Mutational analysis of a minibinder against a DUF4176 protein

The target was the DUF4176 domain-containing protein from Criibacterium bergeronii.

Target sequence: MENDKLLPIGSVVILKEAKKRVMIIGRIQKSQGEIFDYSSCLYPEGYIKSDQLILFNNSDIDKIFFVGFQDEEEVEFYKKIEEFKKNNQNG

Starting binder sequence: DENELKYTNANLYFDVEAKSKKEAEKKAKKIVKEFEKIYKKYKKKNPKMELVIFLGAIWKIGEKEYEVYVNLLVKATKKDYEKFMKDIKKVIQ

Co-folded model of the target and the binder:
């Protein structure tokens, strides 16, 4: 049983074959006609400029070092993410 | 207020005895499945209870010893949350 839920923003992970960790700052990010699960910046540097953002999917994650803050607001917002994924899932 | 369902976010750090990281990962996954079994028992009594589990990184912390990070997000009444977490903690120590 796989967990299909996306990580909250503020989570810190390392991607497969990567040497630097990233912090998730966005979810459901479109770039060049492709939708990615996440946008991120380098940890601990943070966001510097838009061309340094790293886009990736759940399947690209190797390890989760920290799961970001989760409360009722995050849960409610996640329902909108699920709605978006449902409406944009292959039409 | 004690009957109100609330989301509680818990970070768990626990040790597993393992000869390798691969073995530690297998043990960590078994422990997560035990958490899910406990949750199912509580879910039967309170169908509105929810659980999300993230299995995090695993680090070597000594000879044949690894530390495991697990994050839990639990929607439950205060009473059920406390009981649930007590059962969870019995699994890991």
């Amino acid at each position: 049983m796989e967990n299909d839920k996306l990580l909250p923003i503020g989570s810190v992970v390392i991607l497969k074959e990567a040497k630097k960790r990233v912090m998730i700052i966005g979810r459901i990010q479109k770039s060049q006609g492709e939708i990615f699960d996440y946008s991120s910046c380098l940890y601990p540097e943070g966001y510097i400029k838009s061309d340094q953002l790293i886009l990736f999917n759940n399947s690209d994650i190797d390890k989760i070092f920290f799961v970001g803050f989760q409360d009722e607001e995050e849960v409610e917002f996640y329902k909108k993410i699920e709605e978006f994924k449902k409406n944009n899932q292959n039409g | 207020d004690e009957n109100e369902l609330k989301y509680t976010n818990a970070n768990l750090y626990f040790d597993v005895e393992a000869k390798s990281k691969k073995e530690a990962e297998k043990k960590a996954k078994k422990i997560v499945k035990e958490f899910e079994k406990i949750y199912k028992k509580y879910k039967k009594k309170n169908p509105k209870m929810e659980l999300v589990i993230f299995l995090g990184a695993i680090w070597k912390i000594g000879e044949k010893e690894y530390e495991v990070y697990v994050n839990l997000l639990v929607k439950a009444t205060k009473k059920d949350y406390e009981k649930f977490m007590k059962d969870i903690k019995k699994v890991i120590q």

Every structure was modelled and every binding outcome predicted from its interface, not measured.

1. The first variant carried Y7I+F54K+L55I. In the starting baseline, Y7 on binder strand 1 rested against target E72 and V75, while on strand 2, F54 met target L7 and V67 and L55 grazed target I64. The change seemed to hurt predicted binding severely, and no reliable complex emerged. Placing a charged lysine against nonpolar side chains was one plausible cause.

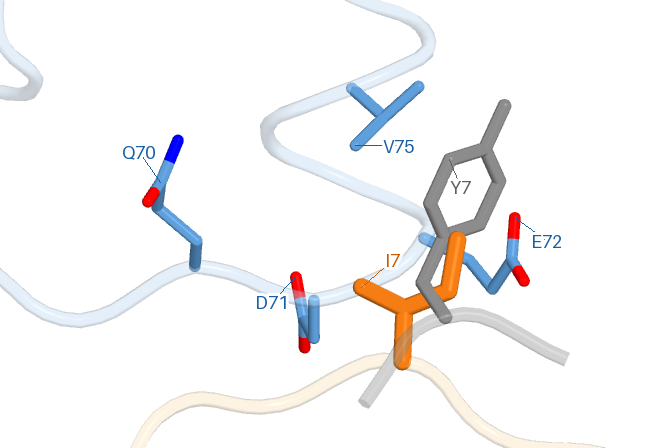
Y7I beside target D71, E72 and V75, with the old side chain gray, the new one orange and target residues blue. These views use one predicted model apiece and draw its polar contacts as dashes; a bond that most other predictions lack is treated as absent in the text.

2. F54W+Y69I+L73I altered binder F54 and two strand 3 residues. Y69 had lain against target F65, F66 and V67, hydrogen bonding to the V67 backbone, and L73 had touched target Q70. With these mutations, the binder was predicted to bind far less tightly. It could not be placed with confidence, perhaps because isoleucine lacks tyrosine's ring and hydroxyl, or because tryptophan was too bulky.

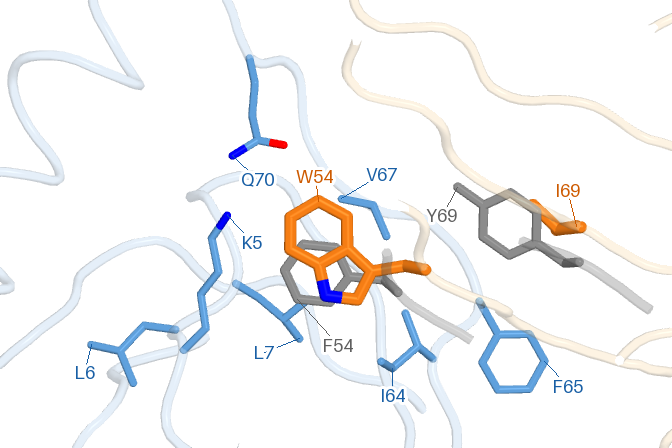
F54W+Y69I near target L7, F65 and V67.

3. G56H+W59F+Y69K replaced binder Y69 along with two strand 2 residues: G56, which brushed target I64, and W59, which had no lasting contact. The predicted binding outlook was strongly negative. No dependable pose was found, and lysine may have been a poor substitute for an aromatic ring on this hydrophobic stretch.

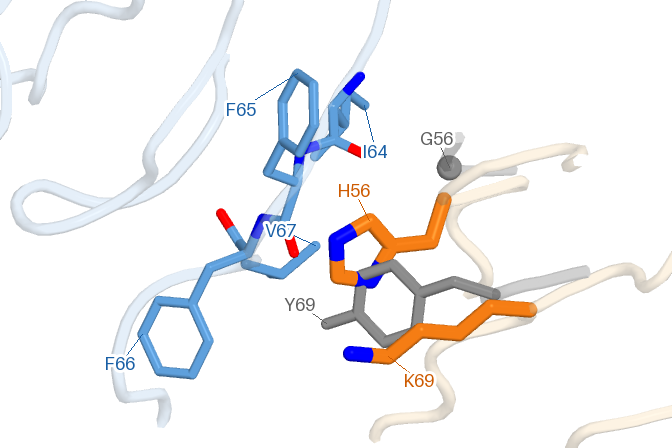
G56H+Y69K near target I64 to V67.

4. Y69I+L73D substituted the binder residues that met target F65 to V67 and Q70. The change appeared to do great harm to modelled binding, leaving no credible pose. Loss of the tyrosine was again a suspect, although aspartate, which favors strands poorly, could have contributed.

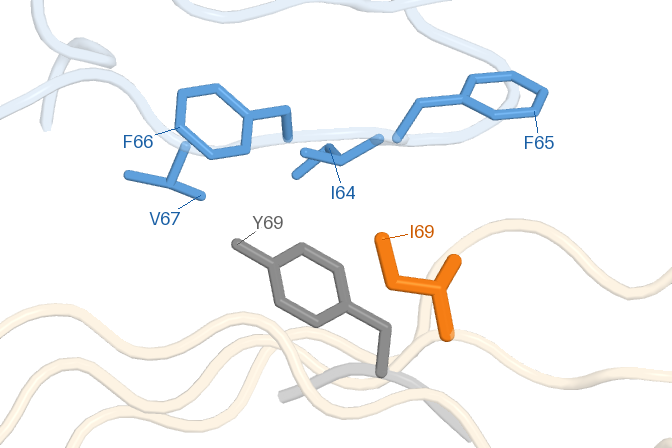
Y69I beside target F65, F66 and V67.

5. K21H+G56Y changed a helix 1 lysine near the like-charged target K63, and the glycine beside target I64. With this pair, the binder was expected to hold the target much more weakly. Its placement became uncertain. Any relief of charge repulsion may have been outweighed by crowding from a ring where there had been no side chain.

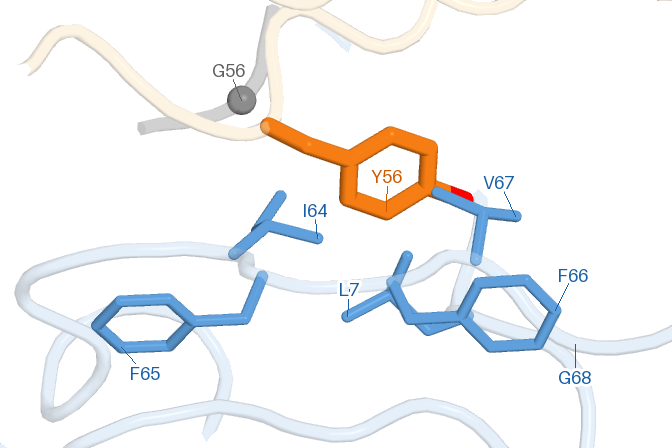
G56Y, with the variant laid onto the baseline pose, near target L7 and I64 to G68.

6. L55Y+L73A altered the binder leucines that grazed target I64 and touched target Q70. The predicted outlook was roughly neutral, and the baseline was kept. In a shifted pose, Y55 met target M1 and made a backbone hydrogen bond to target N3, while A73 still reached target Q70. These and other gains may have been offset by binder A57 losing its hold on target I64 and F65.

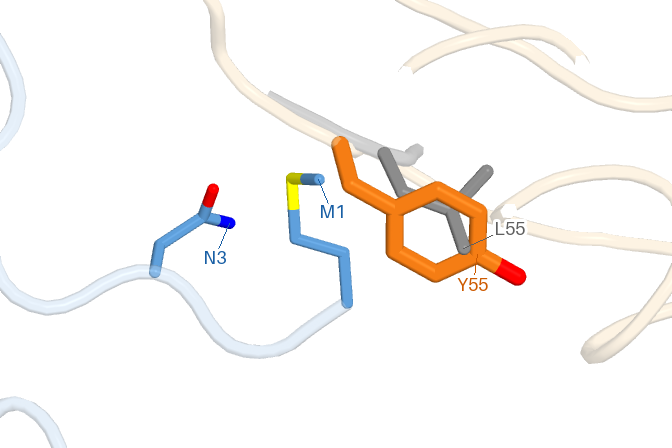
L55Y beside target M1 and N3.

7. K29N+F54I combined a helix 1 position lacking steady contact with the ring that met target L7 and V67. The change seemed to help predicted binding, and the variant became the baseline. I54 kept only target V67, but on strand 1, binder N9 and Y13 bonded to the backbone of target G68 and F65, respectively, and N11 touched target F66. Binder N71 lost its bond to target Q70. The smaller side chain may have let strand 1 settle closer, though neither mutation was tested alone.

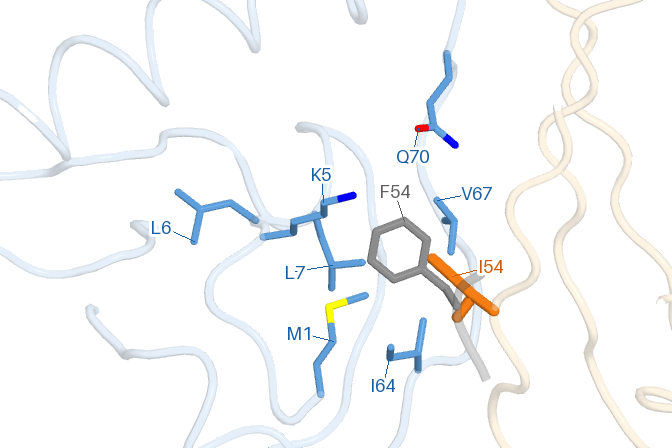
F54I near target K5, L7 and V67.

8. In N9Q+V52H, the old asparagine had bonded to target G68 and touched target Q70, whereas V52 on strand 2 no longer had a stable partner. With these mutations, the modelled binder appeared to bind more tightly, and both were carried forward. Q9 hydrogen bonded to the backbone of target V67, G68 and Q70 and lay against target F69 and Q70, suggesting that the longer amide reached this loop better. H52 made no steady contact. Binder N71 regained its bond to target Q70, while N11 eased away from target F66.

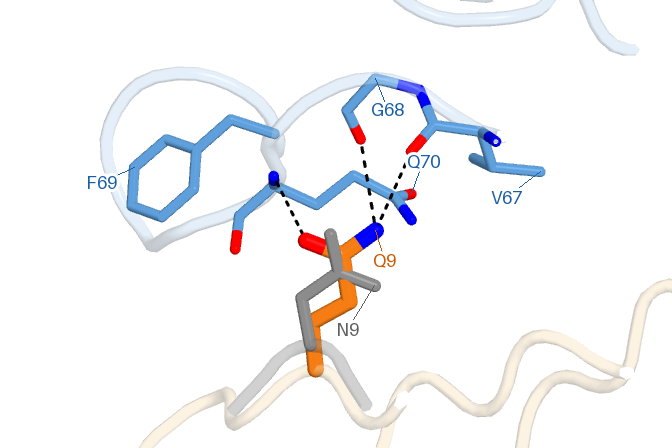
N9Q beside target V67, G68, F69 and Q70.

9. Q9S+Y69E replaced two binder residues that both bonded to the backbone of target V67. The computed outlook was sharply negative, with no trustworthy pose. Serine was probably too short to span the loop, and glutamate ill suited to the nonpolar surface that tyrosine had covered.

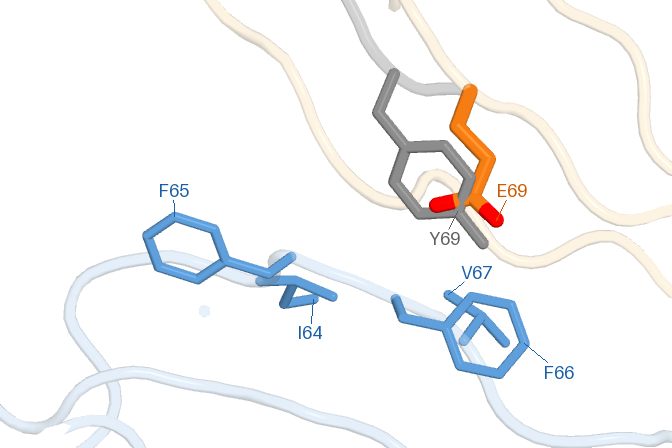
Y69E near target I64 to V67.

10. Q9K+I54W exchanged the binder's loop-binding glutamine and the isoleucine resting on target V67. The change seemed to damage predicted binding badly, and no convincing complex formed. Lysine cannot accept hydrogen bonds as an amide can, and tryptophan may again have been oversized.

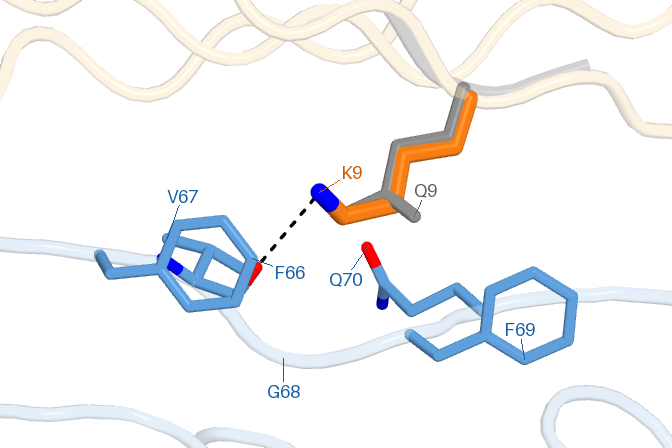
Q9K near target F66 to Q70.

11. N11L+L73I changed binder N11, which skimmed target F66 and V67, and L73, which met target Q70. With them, the binder was predicted to bind far more loosely and had no reliable placement. The modest original contacts did not explain so large an effect.

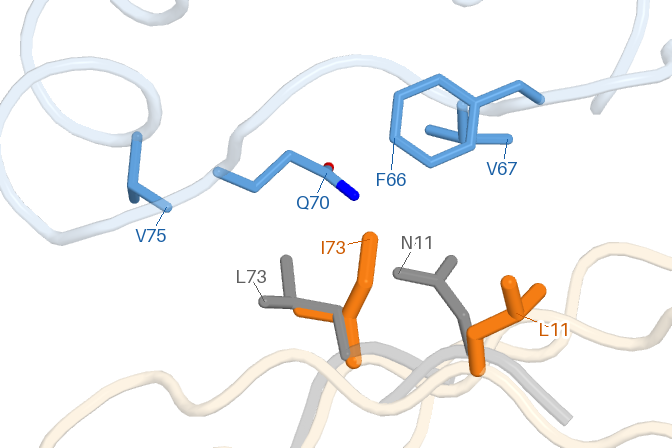
N11L+L73I, with the variant laid onto the baseline pose, near target F66, V67 and Q70.

12. I54F+L55Y+N71H involved binder I54, which touched target V67, the disengaged L55, and N71 on strand 3, which touched target V67 and bonded to target Q70. The predicted outlook was negative. F54 spread over target N3, K5, L6, L7 and V67, and Y55 reached target M1 and N3. However, H71 made no bond to target Q70, and binder Q9 lost its bond to target V67. These polar losses may have outweighed the added packing.

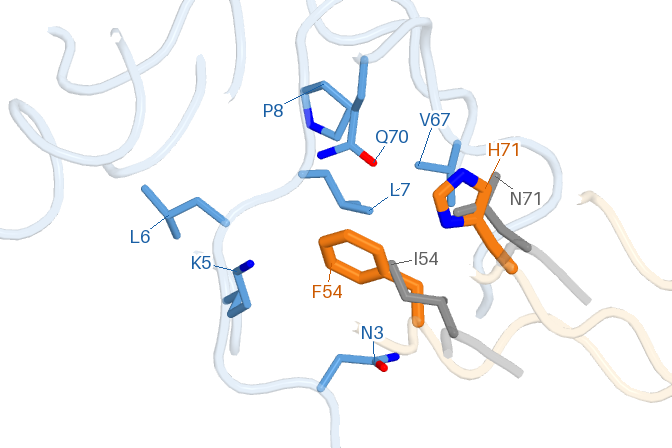
I54F+N71H near target K5, L7, V67 and Q70.

13. I54F+L55Y+K75I repeated the two strand 2 mutations, kept binder N71, and replaced a strand 3 lysine without a steady partner. The change seemed to improve modelled binding and gave a new baseline. The pose shifted: F54 covered target N3, K5 to P8 and V67, Y55 engaged target M1 to N3, and I75 met target V75. Binder N29 reached target M1 and H52 bonded to target K5, although some contacts lapsed, including the bond from Q9 to target V67. The contrast with variant 12 could reflect keeping N71, adding I75, or both.

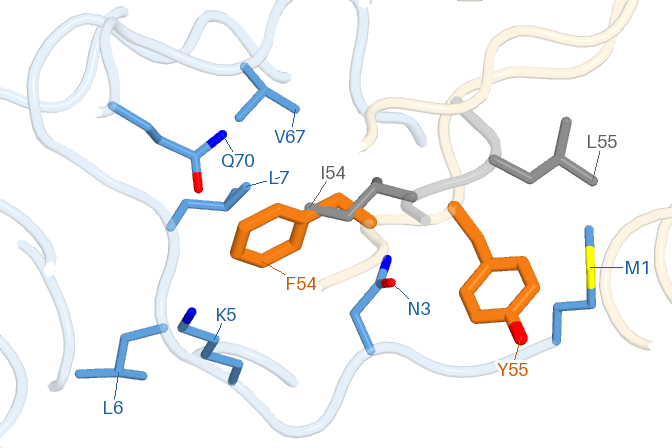
I54F+L55Y near target M1, N3, L7 and V67.

14. E25H+H52Q altered a helix 1 glutamate that just reached target M1 and the histidine bonded to target K5. With this pair, the modelled binder appeared to bind less tightly. H25 had no stable contact and Q52 only grazed target K5. Binder N29 and Y55 also left target M1, and F54 left target N3, suggesting a looser grip on the target's N-terminus.

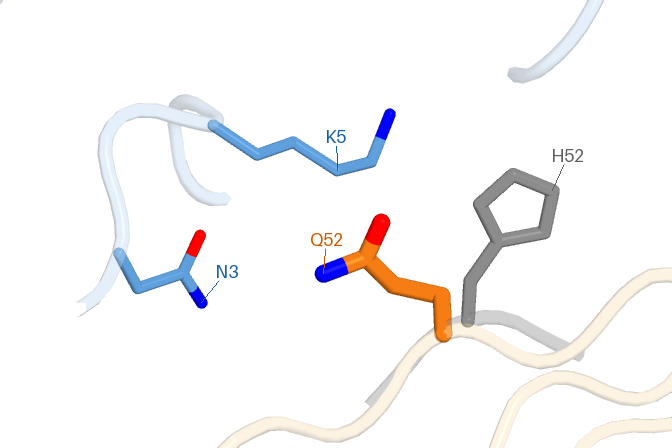
H52Q beside target N3 and K5.

15. K21Q+F54S removed the binder charge near target K63 and the ring that bridged the target's N-terminal loop and V67. The predicted outlook was heavily negative. Q21 had no lasting contact, S54 merely brushed target V67, and binder H52 and Y55 lost their bonds to target K5 and N3. A small polar residue probably could not replace the ring's broad packing.

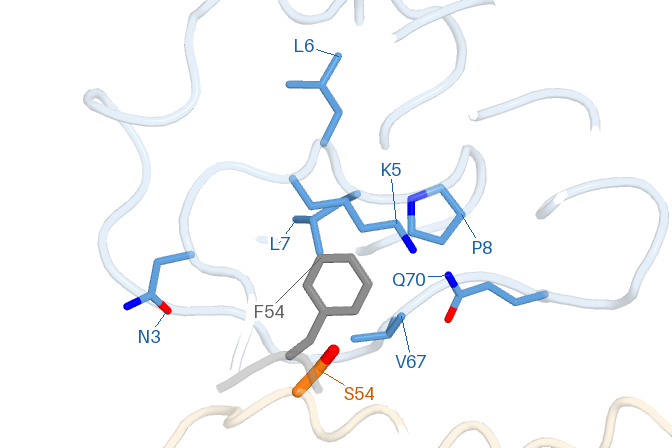
F54S near target K5 to P8 and V67.

16. L5I+A57G changed a binder loop residue without steady contact and a strand 2 alanine that touched target K63 and shared a backbone hydrogen bond with target I64. The change seemed to help predicted binding, and both mutations were retained. G57 made no stable contact, but binder G56 took over the pairing with target I64, I58 formed a backbone bond to target K63, and V32 met target M1. Glycine's flexibility may have allowed better strand alignment, though a contribution from L5I could not be excluded.

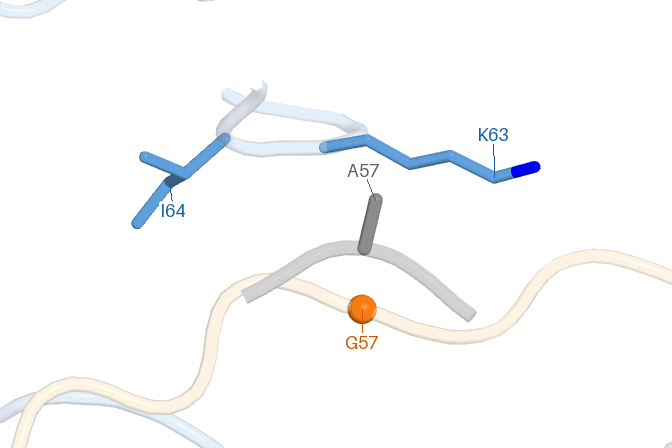
A57G beside target K63 and I64.

Variant 16 was the best design overall, with a confidently modelled interface and far better predicted binding than the start. It carried L5I+N9Q+K29N+V52H+L55Y+A57G+K75I, position 54 having returned to phenylalanine.

Final binder sequence: DENEIKYTQANLYFDVEAKSKKEAEKKANKIVKEFEKIYKKYKKKNPKMELHIFYGGIWKIGEKEYEVYVNLLVIATKKDYEKFMKDIKKVIQ

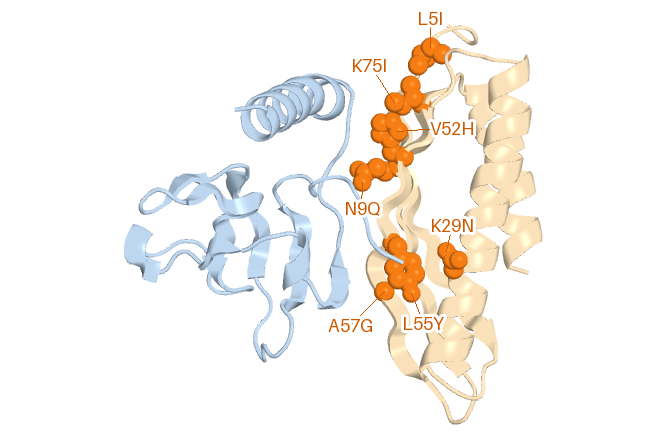
The final complex, with the target pale blue, the binder pale orange and side chains that differ from the start as orange spheres.

Because mutations were always combined, preferences at single positions remained inferences. The predictions favored a binder that covered the nonpolar surface around target V67 while hydrogen bonding to the nearby backbone. This meant tyrosine at binder position 69, a long amide at 9 for the target's G68 to Q70 loop, and asparagine at 71 for target Q70, with binder Y7 lying against target D71, E72 and V75. The target's N-terminal loop was best served by phenylalanine at binder position 54, where isoleucine was also tolerated, flanked by a hydrogen-bonding H52 and an aromatic Y55. Glycines at binder positions 56 and 57 suited backbone pairing along target K63 and I64. The predictions disfavored variants that replaced binder Y69 or N71, put a bulky residue at 56, placed serine or lysine at 9, or introduced lysine, serine or tryptophan at 54.